# A minibinder against DNA polymerase III subunit chi

The binder covered a patch on the chi subunit of DNA polymerase III from Burkholderiales, where a helix bearing an exposed tryptophan ran into an alanine-rich loop and then a short strand. All structures and binding effects described here were computed, not measured.

Target sequence: MTLHVSFYSDAADPLHFACRLIRRALASGKPVGVCVDAAQATRLDELLWSFDAAEFIPHRRWDGATAPAPGEVLLVDDAARLPHRGLLLNLRDDMPSDALAFERVLEVIGQAPERVQAGRARYRVYQQSGAKLDHFSAAG

Starting binder, 83 residues: NEEEKKKQAKYIVHALNRALEEVKDEEVKSEIEKLIDIFSNVDNIDKDSIKEAIKFVEKNKGHLRRPEAKALVRQLTLLLDLL

The binder met this surface with helices 1 and 4 and the loop preceding helix 4. Each design was made from, and compared with, the best one so far, called the parent.

## Around the target's Trp49

The first design, E68Q, changed a helix 4 glutamate that lay against target Trp49. With it in place, predicted binding was about the same as the parent's. Gln68 kept the contact, suggesting that the charge mattered little, though binder Arg74 and Leu78 each lost an interaction.

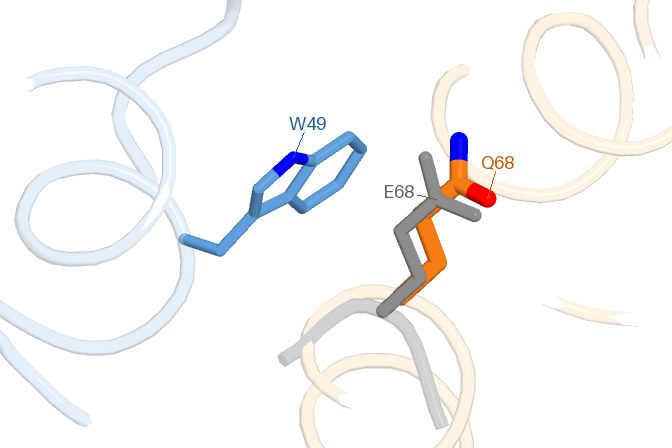
E68Q beside target Trp49, with the old side chain gray, the new one orange and the target blue. The close-ups each come from a single predicted structure, whose polar contacts are dashed; the text follows the consensus of the predictions, so the two can differ.

R18F replaced a helix 1 arginine that packed on target Trp49 and Arg60, despite the like charge, and hydrogen-bonded to the target's His59 backbone. The substitution impaired predicted binding. The complex could not be placed reliably, perhaps because a phenyl ring cannot supply that hydrogen bond.

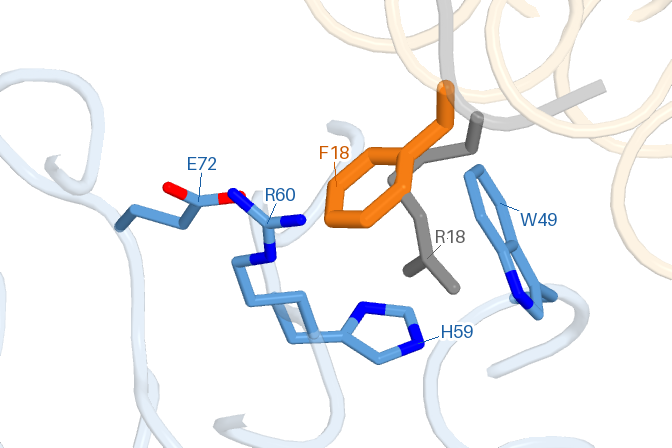
R18F with target Trp49, His59, Arg60 and Glu72.

R18L put an aliphatic side chain in place of the same arginine. This variant's predicted engagement also faded. Again the binder's position was uncertain, so hydrophobic packing alone seemed a poor replacement for arginine's reach and polar tip.

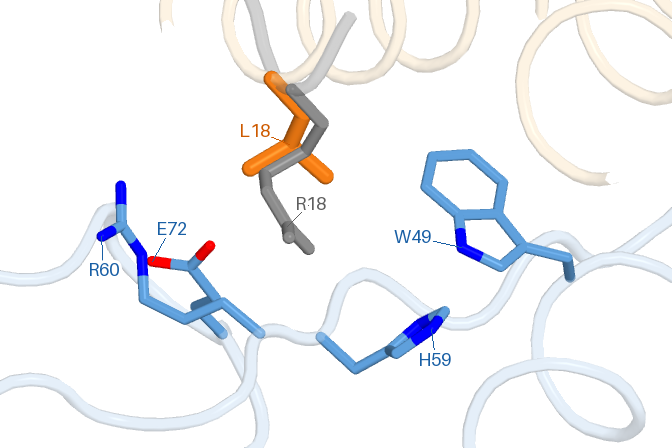
R18L with target Trp49, His59, Arg60 and Glu72.

In the binder's loop, R65K altered the salt-bridge partner of target Asp45. The model returned essentially unaltered binding. Lys65 made no lasting contact, which suggested that the bridge contributed little.

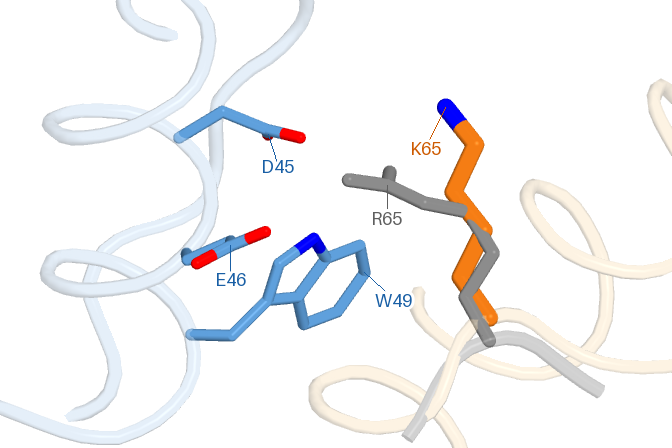
R65K near target Asp45, Glu46 and Trp49.

P67D replaced a helix 4 proline resting on target Glu46 and Trp49. Predicted binding stayed close to the parent's. Asp67 touched only the tryptophan, and binder Arg74 lost its hydrogen bond to the target's Ser50 backbone, both apparently at little cost.

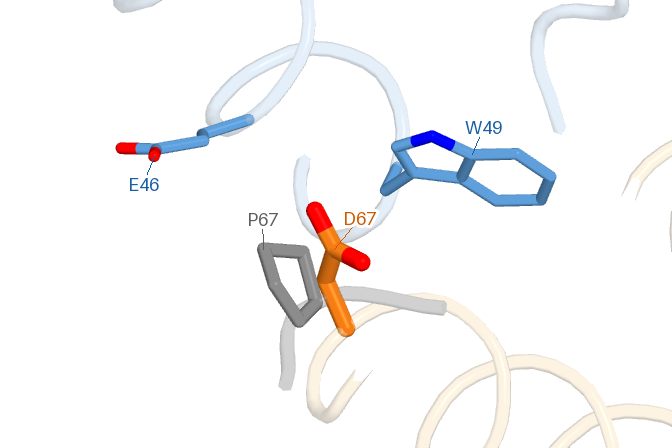
P67D against target Glu46 and Trp49.

## The Phe56 loop and its flanks

Y11R exchanged a helix 1 tyrosine that packed on target Phe56. It weakened predicted binding. No dependable arrangement emerged, and I inferred that a flexible, charged chain served this aromatic surface less well than a ring.

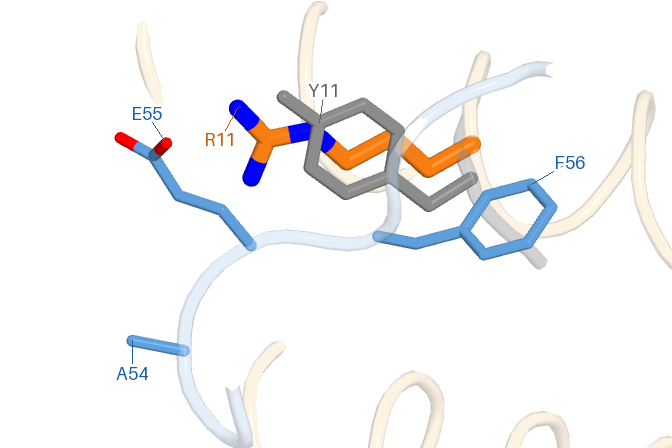
Y11R beside target Ala54, Glu55 and Phe56.

P67I returned to the proline on target Glu46 and Trp49. Predicted engagement intensified greatly, and this design became the parent. Ile67 kept both partners, while farther along helix 4, Gln75 gained packing on target Phe56 and Leu78 on target Ala54. The branched hydrophobic side chain may have covered the tryptophan better than proline or aspartate and reseated the helix.

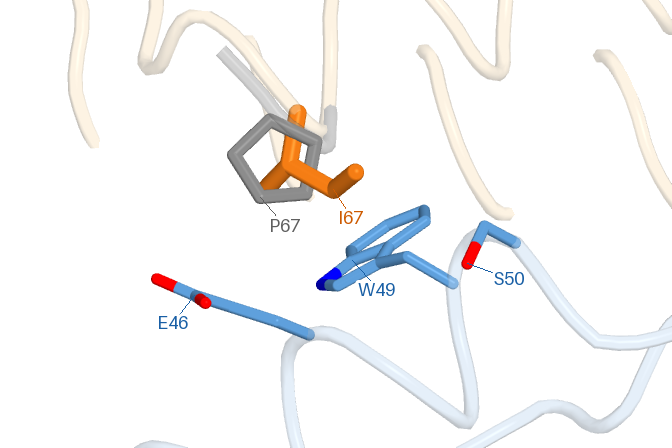
P67I with target Glu46, Trp49 and Ser50.

H14S shortened a helix 1 histidine that now touched target Phe56, Pro58 and Glu72. The model indicated severely impaired binding. It found no convincing placement, presumably because serine was too small to span those residues.

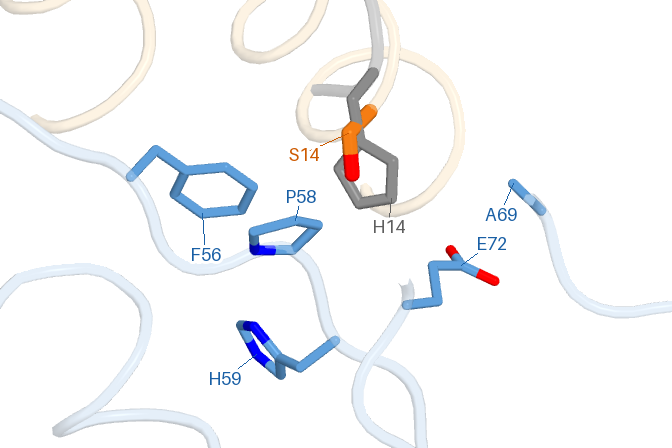
H14S with target Phe56, Pro58, His59, Ala69 and Glu72.

E68F put a ring where the binder's glutamate met target Trp49. With this substitution, predicted binding was weaker than the parent's. Phe68 still packed there, and binder Arg74 gained a hydrogen bond to that tryptophan's backbone, so the contacts did not explain the loss.

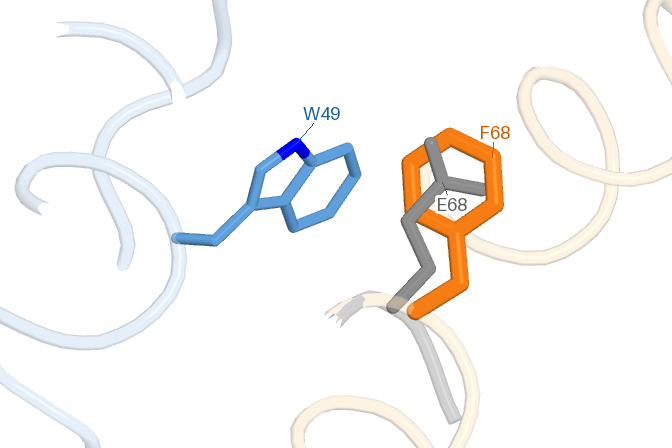
E68F against target Trp49.

Y11F removed the hydroxyl from the binder's tyrosine, which in this parent lay on target Glu55 and Phe56. It did not move predicted binding appreciably. Phe11 packed on target Trp49 and Phe56, and binder His14 also reached the tryptophan, while Gln75 and Leu78 lost their recently gained contacts. Taken with Y11R, this suggested that the ring mattered more than the hydroxyl.

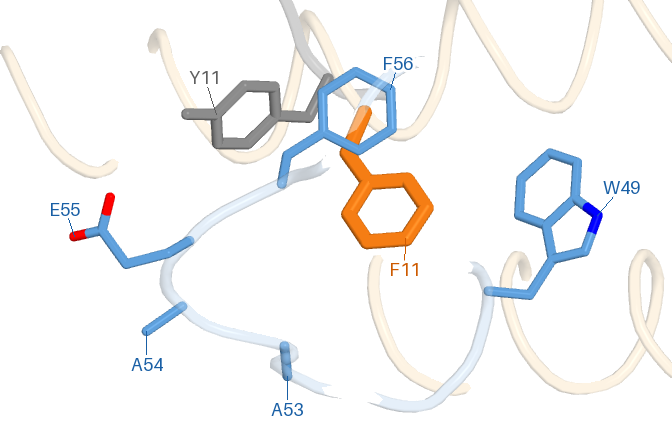
Y11F with target Trp49, Ala53, Ala54, Glu55 and Phe56.

Q75M changed the helix 4 glutamine lying on target Phe56. Predicted engagement strengthened, and the substitution joined P67I in the parent. Met75 had the same partner, so the gain probably came from laying a nonpolar thioether, instead of an amide, against the ring.

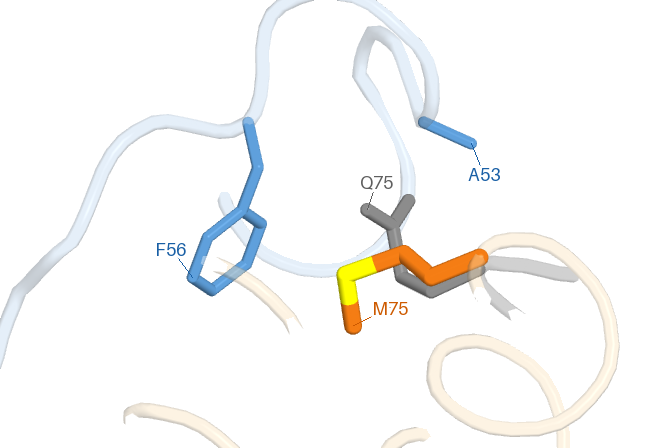
Q75M beside target Ala53 and Phe56.

## The edges of the patch

K7Q neutralized a helix 1 lysine that formed a salt bridge with target Glu55. Computed binding was essentially unchanged. Gln7 found no stable partner, and binder Met75 took over the contact with target Ala53 from Leu78. This bridge, too, appeared dispensable.

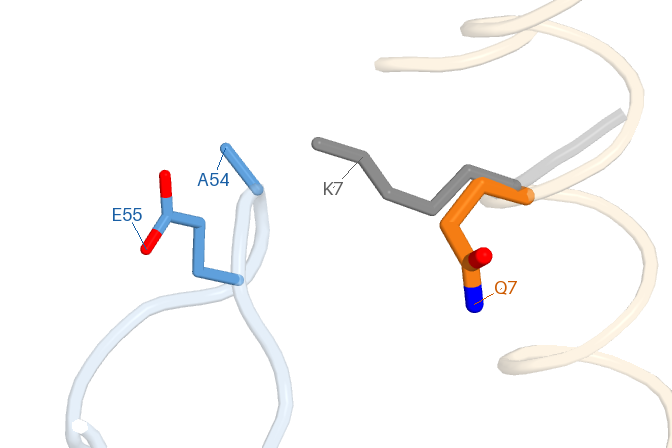
K7Q near target Ala54 and Glu55.

E21R reversed the charge of the helix 1 glutamate paired with target Arg60. With it in place, predicted binding was far weaker than the parent's. Arg21 now sat near Arg60, and binder Arg18 shifted away from that residue to pair with target Asp45. Repulsion had probably replaced attraction, and new salt bridges elsewhere, including binder Arg65 to target Glu46, did not compensate.

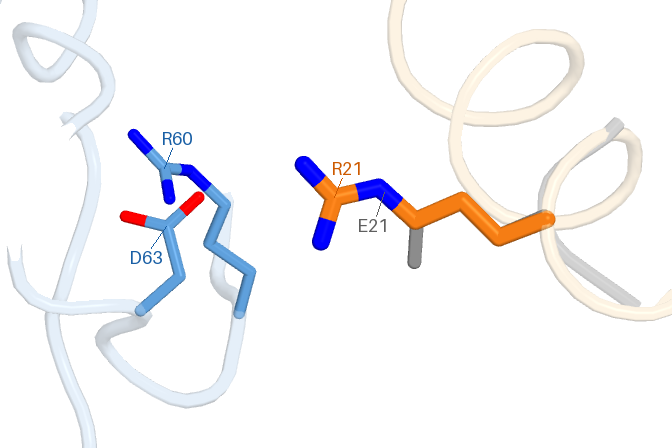
E21R near target Arg60 and Asp63, with the old binder laid onto the new pose.

L78I altered the helix 4 leucine covering target Ala53 and Ala54. It reduced predicted binding. Ile78 only grazed the two alanines, although binder Arg74 picked up contacts. Branching nearer the backbone may have left it short of the loop in this setting.

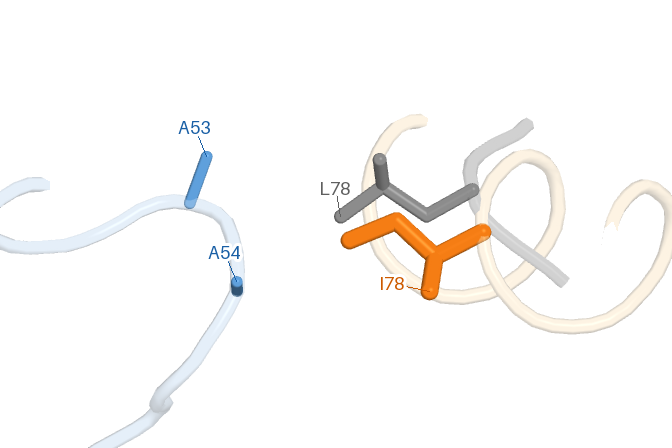
L78I beside target Ala53 and Ala54.

## The His59 strand and the neighboring loop

R18D placed an acid where the binder's arginine met target Trp49, Arg60 and the His59 backbone. Predicted engagement fell sharply. Asp18 kept the tryptophan contact but did not pair with Arg60, and lay near the like-charged target Glu72. That repulsion may have added to the cost of losing the backbone hydrogen bond, which phenylalanine and leucine could not donate either.

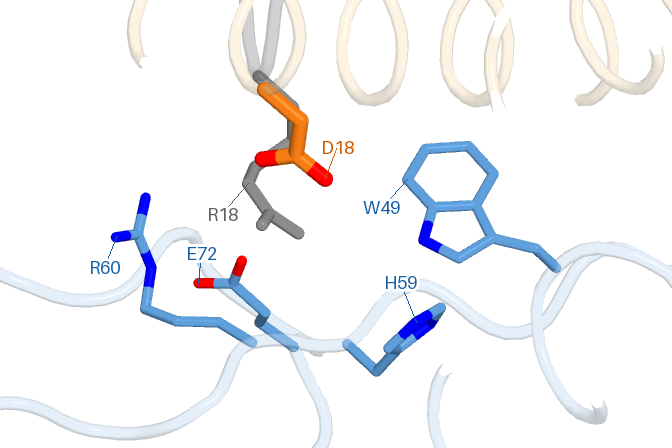
R18D with target Trp49, His59, Arg60 and Glu72.

H14Y enlarged the binder's histidine on target Phe56, Pro58 and Glu72. The model gave greatly improved binding, and this design became the parent. Tyr14 kept all three contacts and added hydrogen bonds to target Glu72 and the His59 backbone. Its ring apparently filled the space that serine could not, while carrying a hydroxyl out to both polar partners.

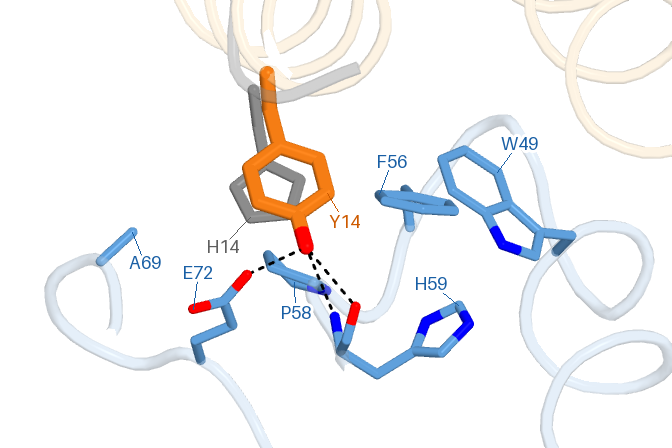
H14Y with target Trp49, Phe56, Pro58, His59, Ala69 and Glu72.

L78I was then made in the Tyr14 parent, whose leucine still covered target Ala53 and Ala54. This time predicted binding was about the same as the parent's, which was retained. Ile78 packed on both alanines, and binder Gln8 gained a hydrogen bond to the target's Ala53 backbone. Isoleucine's fit therefore seemed to depend on how the rest of the binder sat.

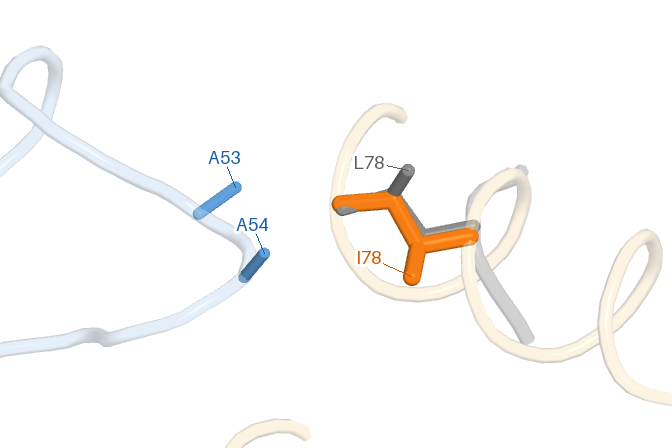
L78I in the Tyr14 background, beside target Ala53 and Ala54.

## The whole interface

The best design carried P67I, Q75M and H14Y. It was predicted to bind far better than the starting binder, and its interface was modelled with confidence.

Final sequence: NEEEKKKQAKYIVYALNRALEEVKDEEVKSEIEKLIDIFSNVDNIDKDSIKEAIKFVEKNKGHLRRIEAKALVRMLTLLLDLL

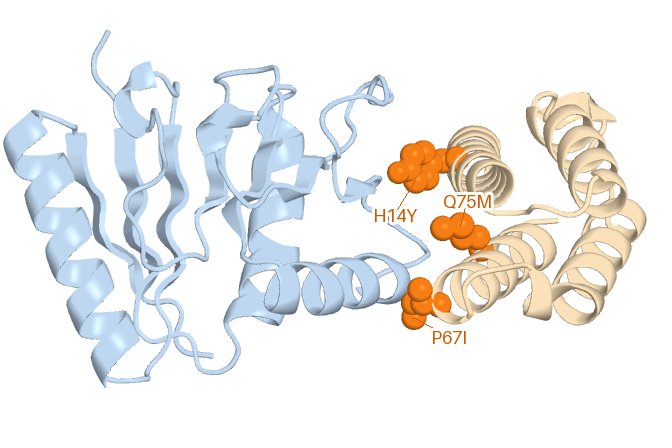
The final complex, with the target pale blue, the binder pale orange and the side chains that differ from the start as orange spheres.

The predictions favored close packing on the target's two exposed aromatics. Trp49 was covered by binder Ala15, Arg18, Glu68, Ala71 and a branched hydrophobic residue, Ile67. Phe56 was best served by a ring at binder position 11, methionine at 75 and tyrosine at 14, whose hydroxyl could also reach the target's His59 backbone and Glu72. Along the target's strand, the models preferred a long hydrogen-bond donor, arginine, at binder position 18, and an acid at 21 facing Arg60. Leucine at 78 was the safer cover for the target's two alanines, whereas the salt bridges from binder positions 7 and 65 were individually expendable.

The predictions argued against a small residue at binder position 14, arginine at 11 or 21, phenylalanine at 68, and hydrophobic or acidic replacements for Arg18.